# Designing a minibinder against a UPF0223 family protein

The target is a UPF0223 family protein from Acholeplasmatales.

Target sequence: MKNKNYDIDFELFTVEEVVKIVGFFKLIEDAKTKRIDKDLLIRKYKEYRSIINSIALEKKYDRMLYEKSGVSIYHTIKNLH

Starting binder sequence: SERIYRLAMRLLNYLVENGVRSYLRRENIRRFLRDEGFSREEIEEVMRDEEARRLLERVVREFARDLAQ

The two are predicted to dock like this:
């Protein structure tokens, strides 16, 4: 389904990396309505950032996810306390 | 191979949306293809294509591994 697809720059990443990126986006979306283990979320966030390795892409994907799902990665991580 | 890669990304989105933990078997990949509108003949063509099948199976395995926390 096109409207539910994440807009990821697939040419920049391996299959394993894309799986981790998509999994992280899903985890952030789940955190909107479910209690998520903070240590898990922090661990996946660090892994995500290391894969993306670009502040510009982080901003691009944060905007994309907000437009798609109404959640912000930055706010989700910031509010873990 | 670009077409097959894009199909693999559609499978990944399908797994995310449906949350199906039992998608580790070929039967579930066939089910995905059917739900995406592939005919019986097209599904068998995909499943006989070793590169396509292995990539789709790899997506399922990697997604399951990522969910195992």
């Amino acid at each position: 389904m096109k409207n539910k697809n994440y807009d990821i720059d697939f040419e920049l990443f391996t299959v394993e990396e894309v799986v981790k990126i998509v999994g992280f986006f899903k985890l952030i979306e789940d955190a909107k309505t479910k209690r998520i283990d903070k240590d898990l979320l922090i661990r996946k966030y660090k892994e995500y950032r290391s894969i993306i390795n670009s502040i510009a892409l982080e901003k691009k994907y944060d905007r994309m996810l907000y437009e798609k799902s109404g959640v912000s990665i930055y706010h989700t991580i910031k509010n873990l306390h | 191979s670009e077409r097959i890669y894009r199909l693999a990304m559609r499978l990944l989105n399908y797994l995310v949306e449906n949350g199906v933990r039992s998608y580790l078997r070929r039967e579930n990949i066939r089910r995905f293809l059917r739900d995406e509108g592939f005919s019986r003949e097209e599904i068998e063509e995909v499943m006989r294509d070793e590169e396509a099948r292995r990539l789709l199976e790899r997506v399922v395995r990697e997604f399951a591994r990522d969910l195992a926390q």

Every structure and binding outcome here is a computed prediction, and none has been measured.

## 1. Leu55→Ala

Is the Leu55→Ala variant predicted to bind better than the starting design, our first incumbent? No, it is predicted to be worse. Leu55, in the binder's fourth helix, only grazes target Val15, and with alanine the complex cannot be modelled with confidence. So faint a contact hardly explains the loss; leucine may help support the binder's own fold.

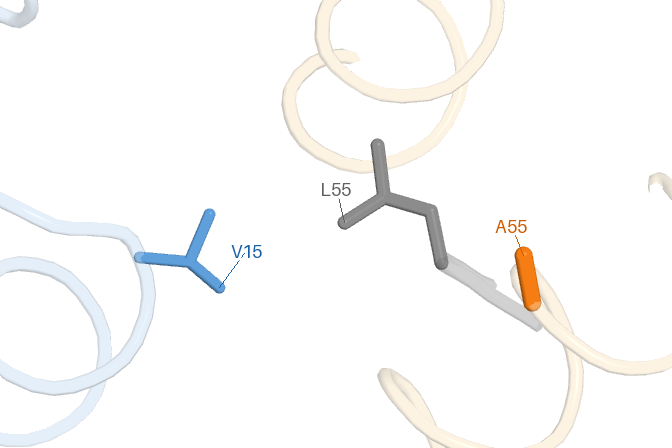
Leu55→Ala near target Val15, with the old side chain gray, the new one orange and target residues blue. Each close-up shows one of several predicted models, with close polar atoms joined by dashes; the text counts only contacts that most of the models share.

## 2. Asp66→Tyr

Can we make Asp66→Tyr without worrying about losing binding? Yes, predicted binding improves greatly, and this variant becomes the incumbent. Late in the fourth helix, aspartate forms a salt bridge with target Lys44 but sits near the like-charged Glu47. Tyrosine lies against target Lys20, Gly23, Phe24 and Lys44, hydrogen-bonds to the Phe24 backbone, and makes a backbone hydrogen bond to Lys44. The gain plausibly comes from relieving repulsion and covering the space that a glycine leaves open.

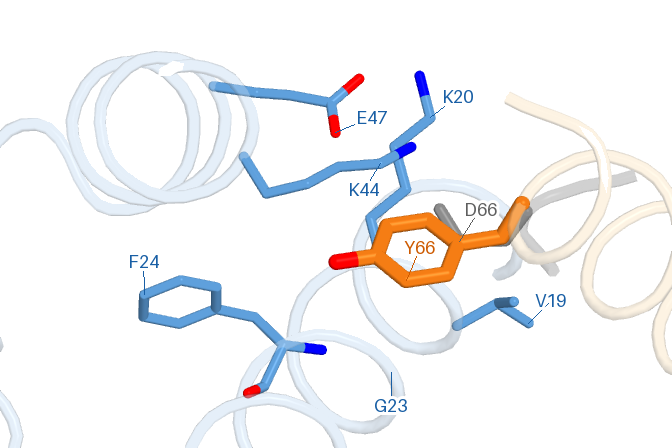
Asp66→Tyr with target Lys20, Gly23, Phe24, Lys44 and Glu47.

## 3. Leu12→Met

Would the Leu12→Met variant bind less well than the incumbent? Yes, far less well in the prediction. From the binder's first helix, leucine nestles against target Val18, Val19 and Val22. Methionine trades Val22 for Val15, and binder Arg58 loses its salt bridge to target Glu16. Both side chains are hydrophobic, which suggests that shape matters on this valine patch.

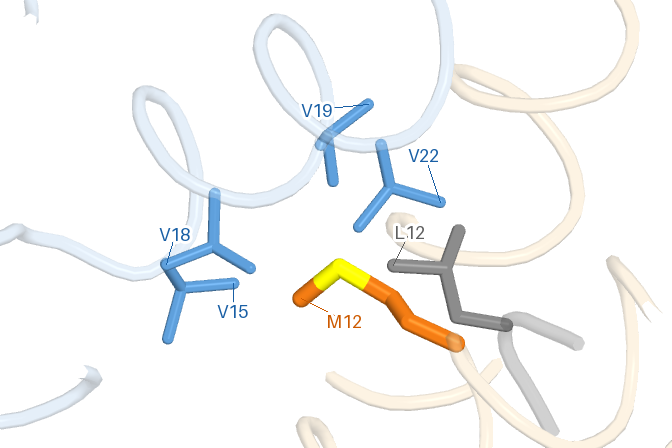
Leu12→Met with target Val15, Val18, Val19 and Val22.

## 4. Arg61→Ala

Is Arg61→Ala predicted to give the better binder? No, a much worse one. Neither side chain at this fourth-helix position keeps a steady contact with the target, although binder Tyr5 loses touch with target Val15. The contacts leave so large a drop unexplained.

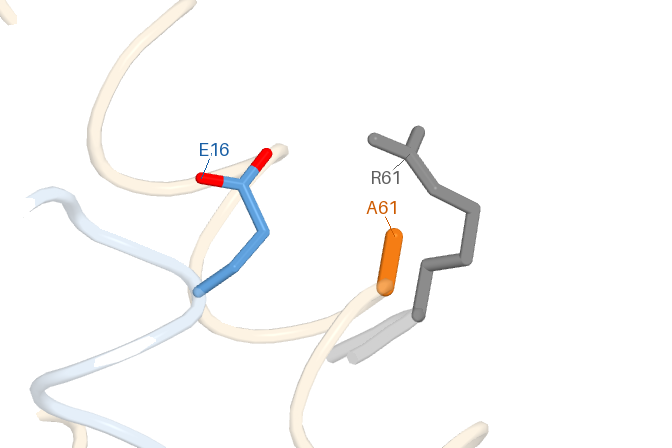
Arg61→Ala with target Glu16.

## 5. Asn13→Phe

Is Asn13→Phe a safe replacement? Yes, binding is expected to improve, and we carry it forward alongside Tyr66. In the incumbent, this first-helix asparagine merely brushes target Lys4, Asn5 and Tyr6. Phenylalanine settles against the target's loop residues Asn5 and Tyr6 and its helical Val22, probably burying surface that the small polar side chain could not cover.

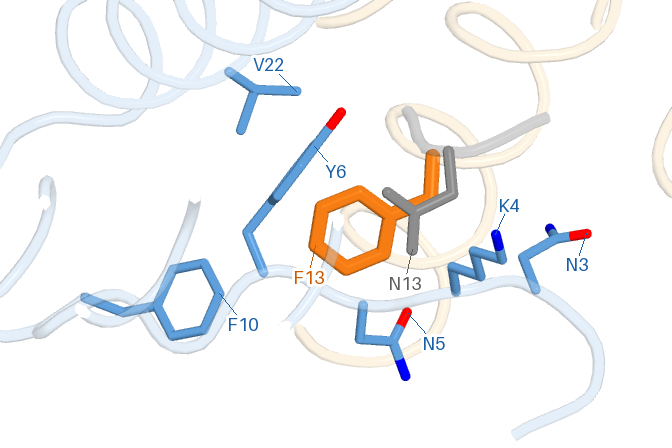
Asn13→Phe with target Lys4, Asn5, Tyr6 and Val22.

## 6. Tyr5→Ala

Would Tyr5→Ala weaken binding relative to the incumbent? Yes, the predicted loss is large. Early in the first helix, tyrosine rests on target Phe10, while alanine makes no lasting contact. At the binder's far end, Gln69 also loses its backbone hydrogen bond to target Arg43. The aromatic pairing may anchor this end of the helix.

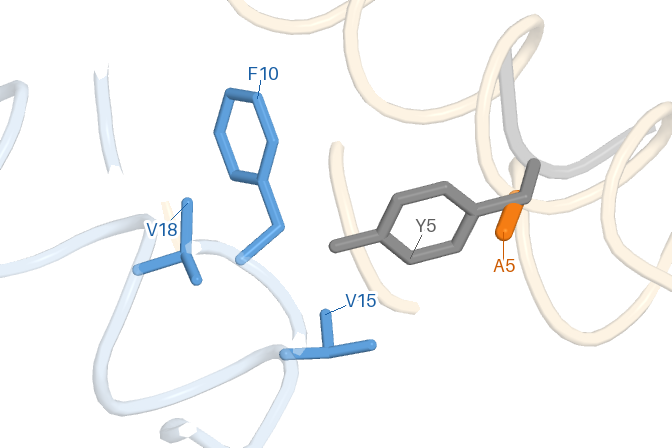
Tyr5→Ala with target Phe10, Val15 and Val18.

## 7. Leu12→Ala

Is the Leu12→Ala variant predicted to beat the incumbent? No, it falls far behind. Alanine scarcely reaches target Val19 and Val22 and loses Val18, probably leaving a hollow where leucine sat. Binder Arg58 also parts from target Val15. Binder Met9 picks up that valine, and binder Tyr5 gains hydrogen bonds to the backbone of target Phe10 and Phe13, but these apparently do not compensate.

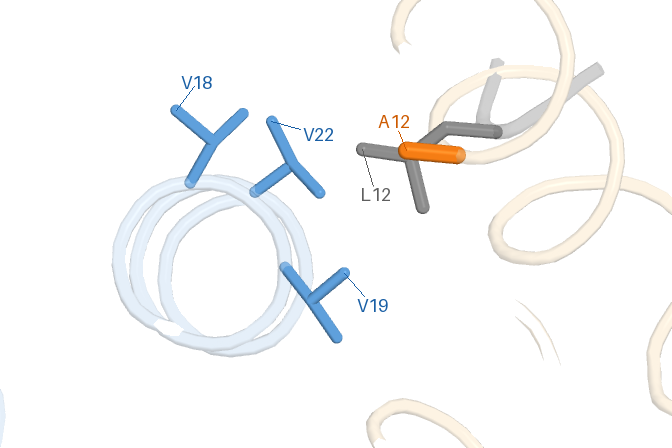
Leu12→Ala with target Val18, Val19 and Val22.

## 8. Met9→Phe

Can we make Met9→Phe without giving up binding? Yes, predicted binding holds about steady, so the incumbent stays. Methionine, in the first helix, touches target Phe10. Phenylalanine keeps that contact and adds target Val18, while binder Phe13 also reaches Phe10. Either hydrophobic side chain seems to serve, and the extra contacts bring no clear benefit.

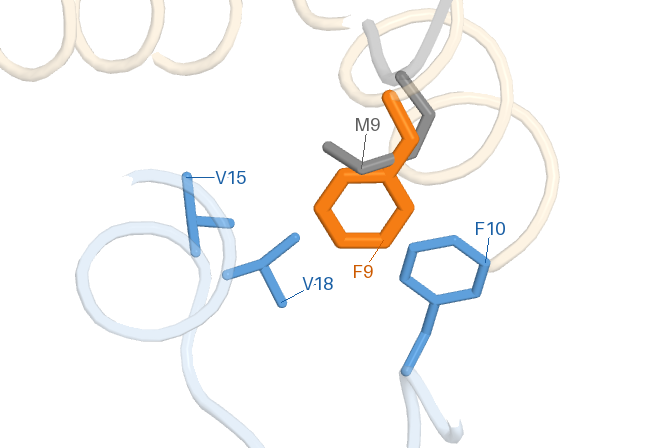
Met9→Phe with target Phe10, Val15 and Val18.

## 9. Tyr5→Glu

Would the Tyr5→Glu variant bind less well than the incumbent? Yes, it is predicted to be weaker. Like alanine, glutamate fails to hold target Phe10. Binder Phe13 gains that contact, binder Arg58 leaves target Val15, and binder Gln69 exchanges its backbone hydrogen bond to target Arg43 for a hydrogen bond to Lys44. The missing ring is the likely common cause, though the contacts do not clearly show why alanine costs more.

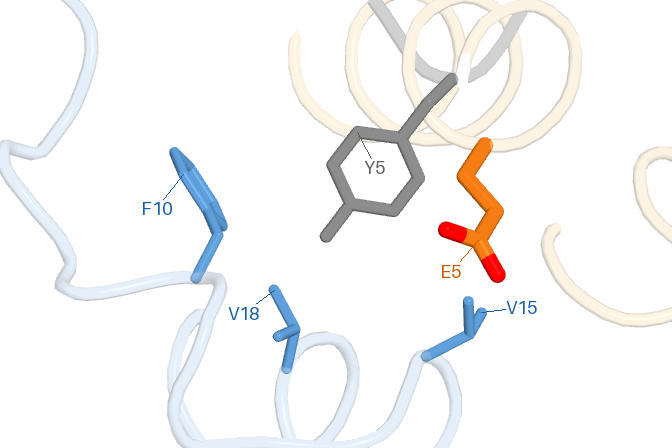
Tyr5→Glu with target Phe10, Val15 and Val18.

## 10. Tyr66→Gln

Is Tyr66→Gln predicted to be an improvement? No, it is far worse. Glutamine still touches target Lys20 and hydrogen-bonds to Lys44, but loses Gly23 and the bond to the Phe24 backbone. Binder Gln69 again switches from target Arg43 to Lys44, and binder Met9 gains target Val18. Since glutamine is also neutral, tyrosine's advantage over aspartate probably goes beyond removing a charge, to its broad ring and its hydroxyl.

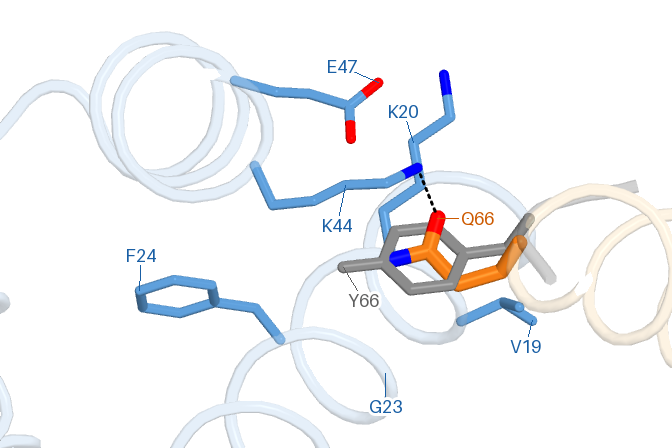
Tyr66→Gln with target Lys20, Gly23, Phe24 and Lys44.

## 11. Arg58→Tyr

Can we adopt Arg58→Tyr without risking binding? No, predicted binding drops sharply. From the fourth helix, arginine leans on target Val15 and forms a salt bridge with Glu16; tyrosine only rests against Glu16. The interface also shifts: binder Val16 leaves target Lys26, and binder Glu62 leaves target Glu16, ending a like-charge encounter. Binder Tyr5 gains hydrogen bonds to the backbone of target Phe10 and Phe13, and binder Met9 reaches target Val15. The lost charge pair and the shift may both contribute.

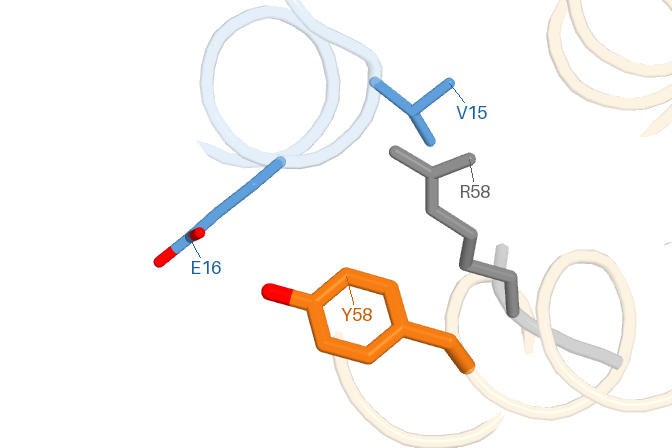
Arg58→Tyr with target Val15 and Glu16.

## 12. Phe63→Tyr

Would the Phe63→Tyr variant bind less well than the incumbent? No, it is predicted to bind better, and it becomes the incumbent, retaining Phe13 and Tyr66. Either ring at this fourth-helix position sits against target Val19. The added hydroxyl shows no new bond to the target, so the contacts do not account for the gain.

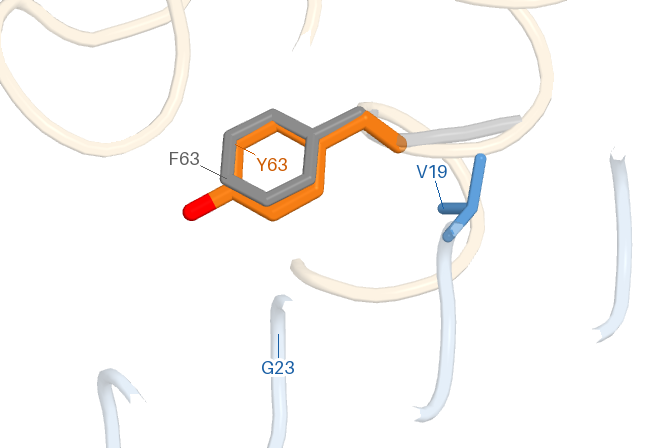
Phe63→Tyr with target Val19 and Gly23.

## 13. Arg6→Glu

Is the Arg6→Glu variant predicted to be the better binder? No, the two are comparable, and we keep arginine. Neither side chain at this first-helix position engages the target consistently, which may be why reversing the charge matters so little.

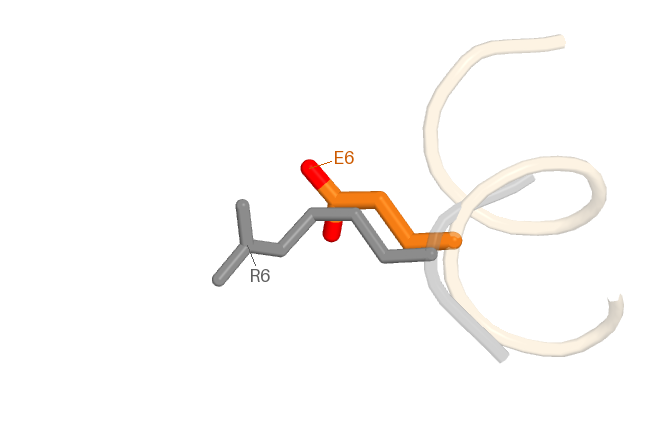
Arg6→Glu, with no target residue near enough to be drawn.

## 14. Leu12→Tyr

Can we make Leu12→Tyr and expect to keep binding? No, the prediction is far worse. Leucine fits against target Val18, Val19 and Val22, whereas tyrosine yields no reliable model of the complex, so its contacts are unknown. Taken with methionine and alanine, this suggests a site that needs leucine's particular size and branching.

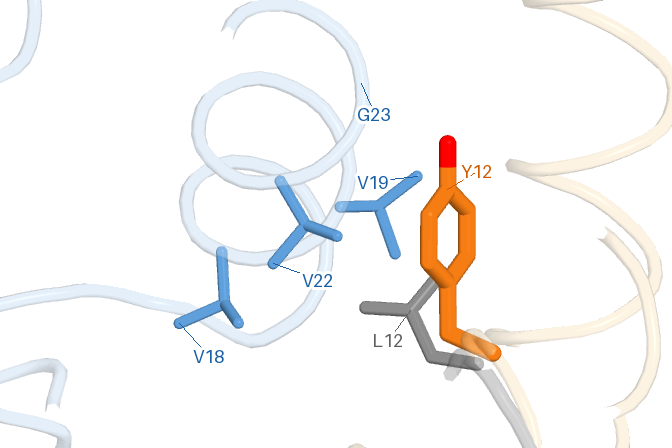
Leu12→Tyr with target Val18, Val19, Val22 and Gly23.

## 15. Arg58→Ala

Would Arg58→Ala bind less well than the incumbent? Yes, it is predicted to be weaker. Alanine gives up both target Val15 and the salt bridge to Glu16, although binder Tyr5 and Leu55 now meet Val15. Both replacements of Arg58 forfeit the charge pair, which points to its importance; tyrosine may cost more because its bulk also disturbs the fit.

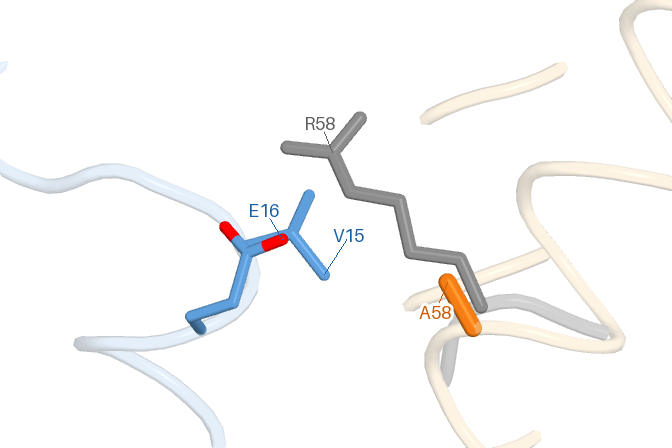
Arg58→Ala with target Val15 and Glu16.

## 16. Glu17→Asn

Is Glu17→Asn predicted to give the better binder? No, it comes out about level, and the incumbent stays. This first-helix glutamate only skims target Lys26, and asparagine has no persistent contact. Despite the opposite charges, that glancing encounter seems to contribute little.

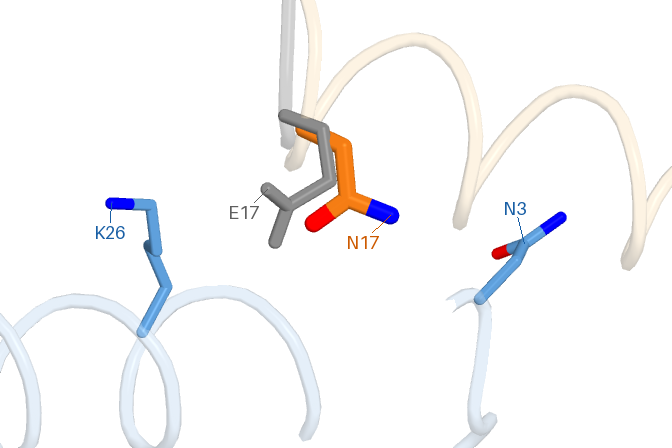
Glu17→Asn with target Asn3 and Lys26.

## What does this target want from a binder?

The best design carries Asn13→Phe, Phe63→Tyr and Asp66→Tyr. Its interface is modelled with confidence, and it is predicted to bind far better than the starting design.

Final binder sequence: SERIYRLAMRLLFYLVENGVRSYLRRENIRRFLRDEGFSREEIEEVMRDEEARRLLERVVREYARYLAQ

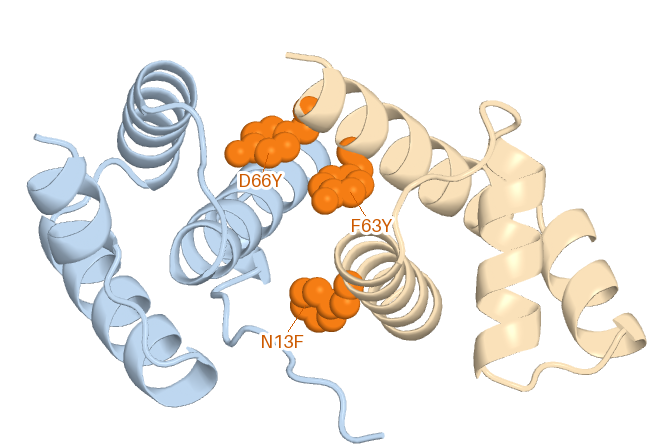
The whole final complex, with the target pale blue, the binder pale orange and the side chains that differ from the start as orange spheres.

On the binder's first helix, the predictions favor leucine at position 12 against target Val18, Val19 and Val22, flanked by aromatic rings: Tyr5 on target Phe10, and Phe13 on target Asn5, Tyr6, Phe10 and Val22. Position 9 accepts methionine or phenylalanine, and positions 6 and 17 tolerate the replacements tried.

On the fourth helix, they favor Arg58 paired with target Glu16, Tyr63 against target Val19, and Tyr66 lying across target Lys20, Gly23 and Lys44 while hydrogen-bonding to the Phe24 backbone.

They argue against reshaping binder Leu12, giving up the rings at positions 5 and 66, or removing the charge at 58. They also caution against trimming binder Leu55 or Arg61 to alanine, even though those side chains make little or no contact with the target.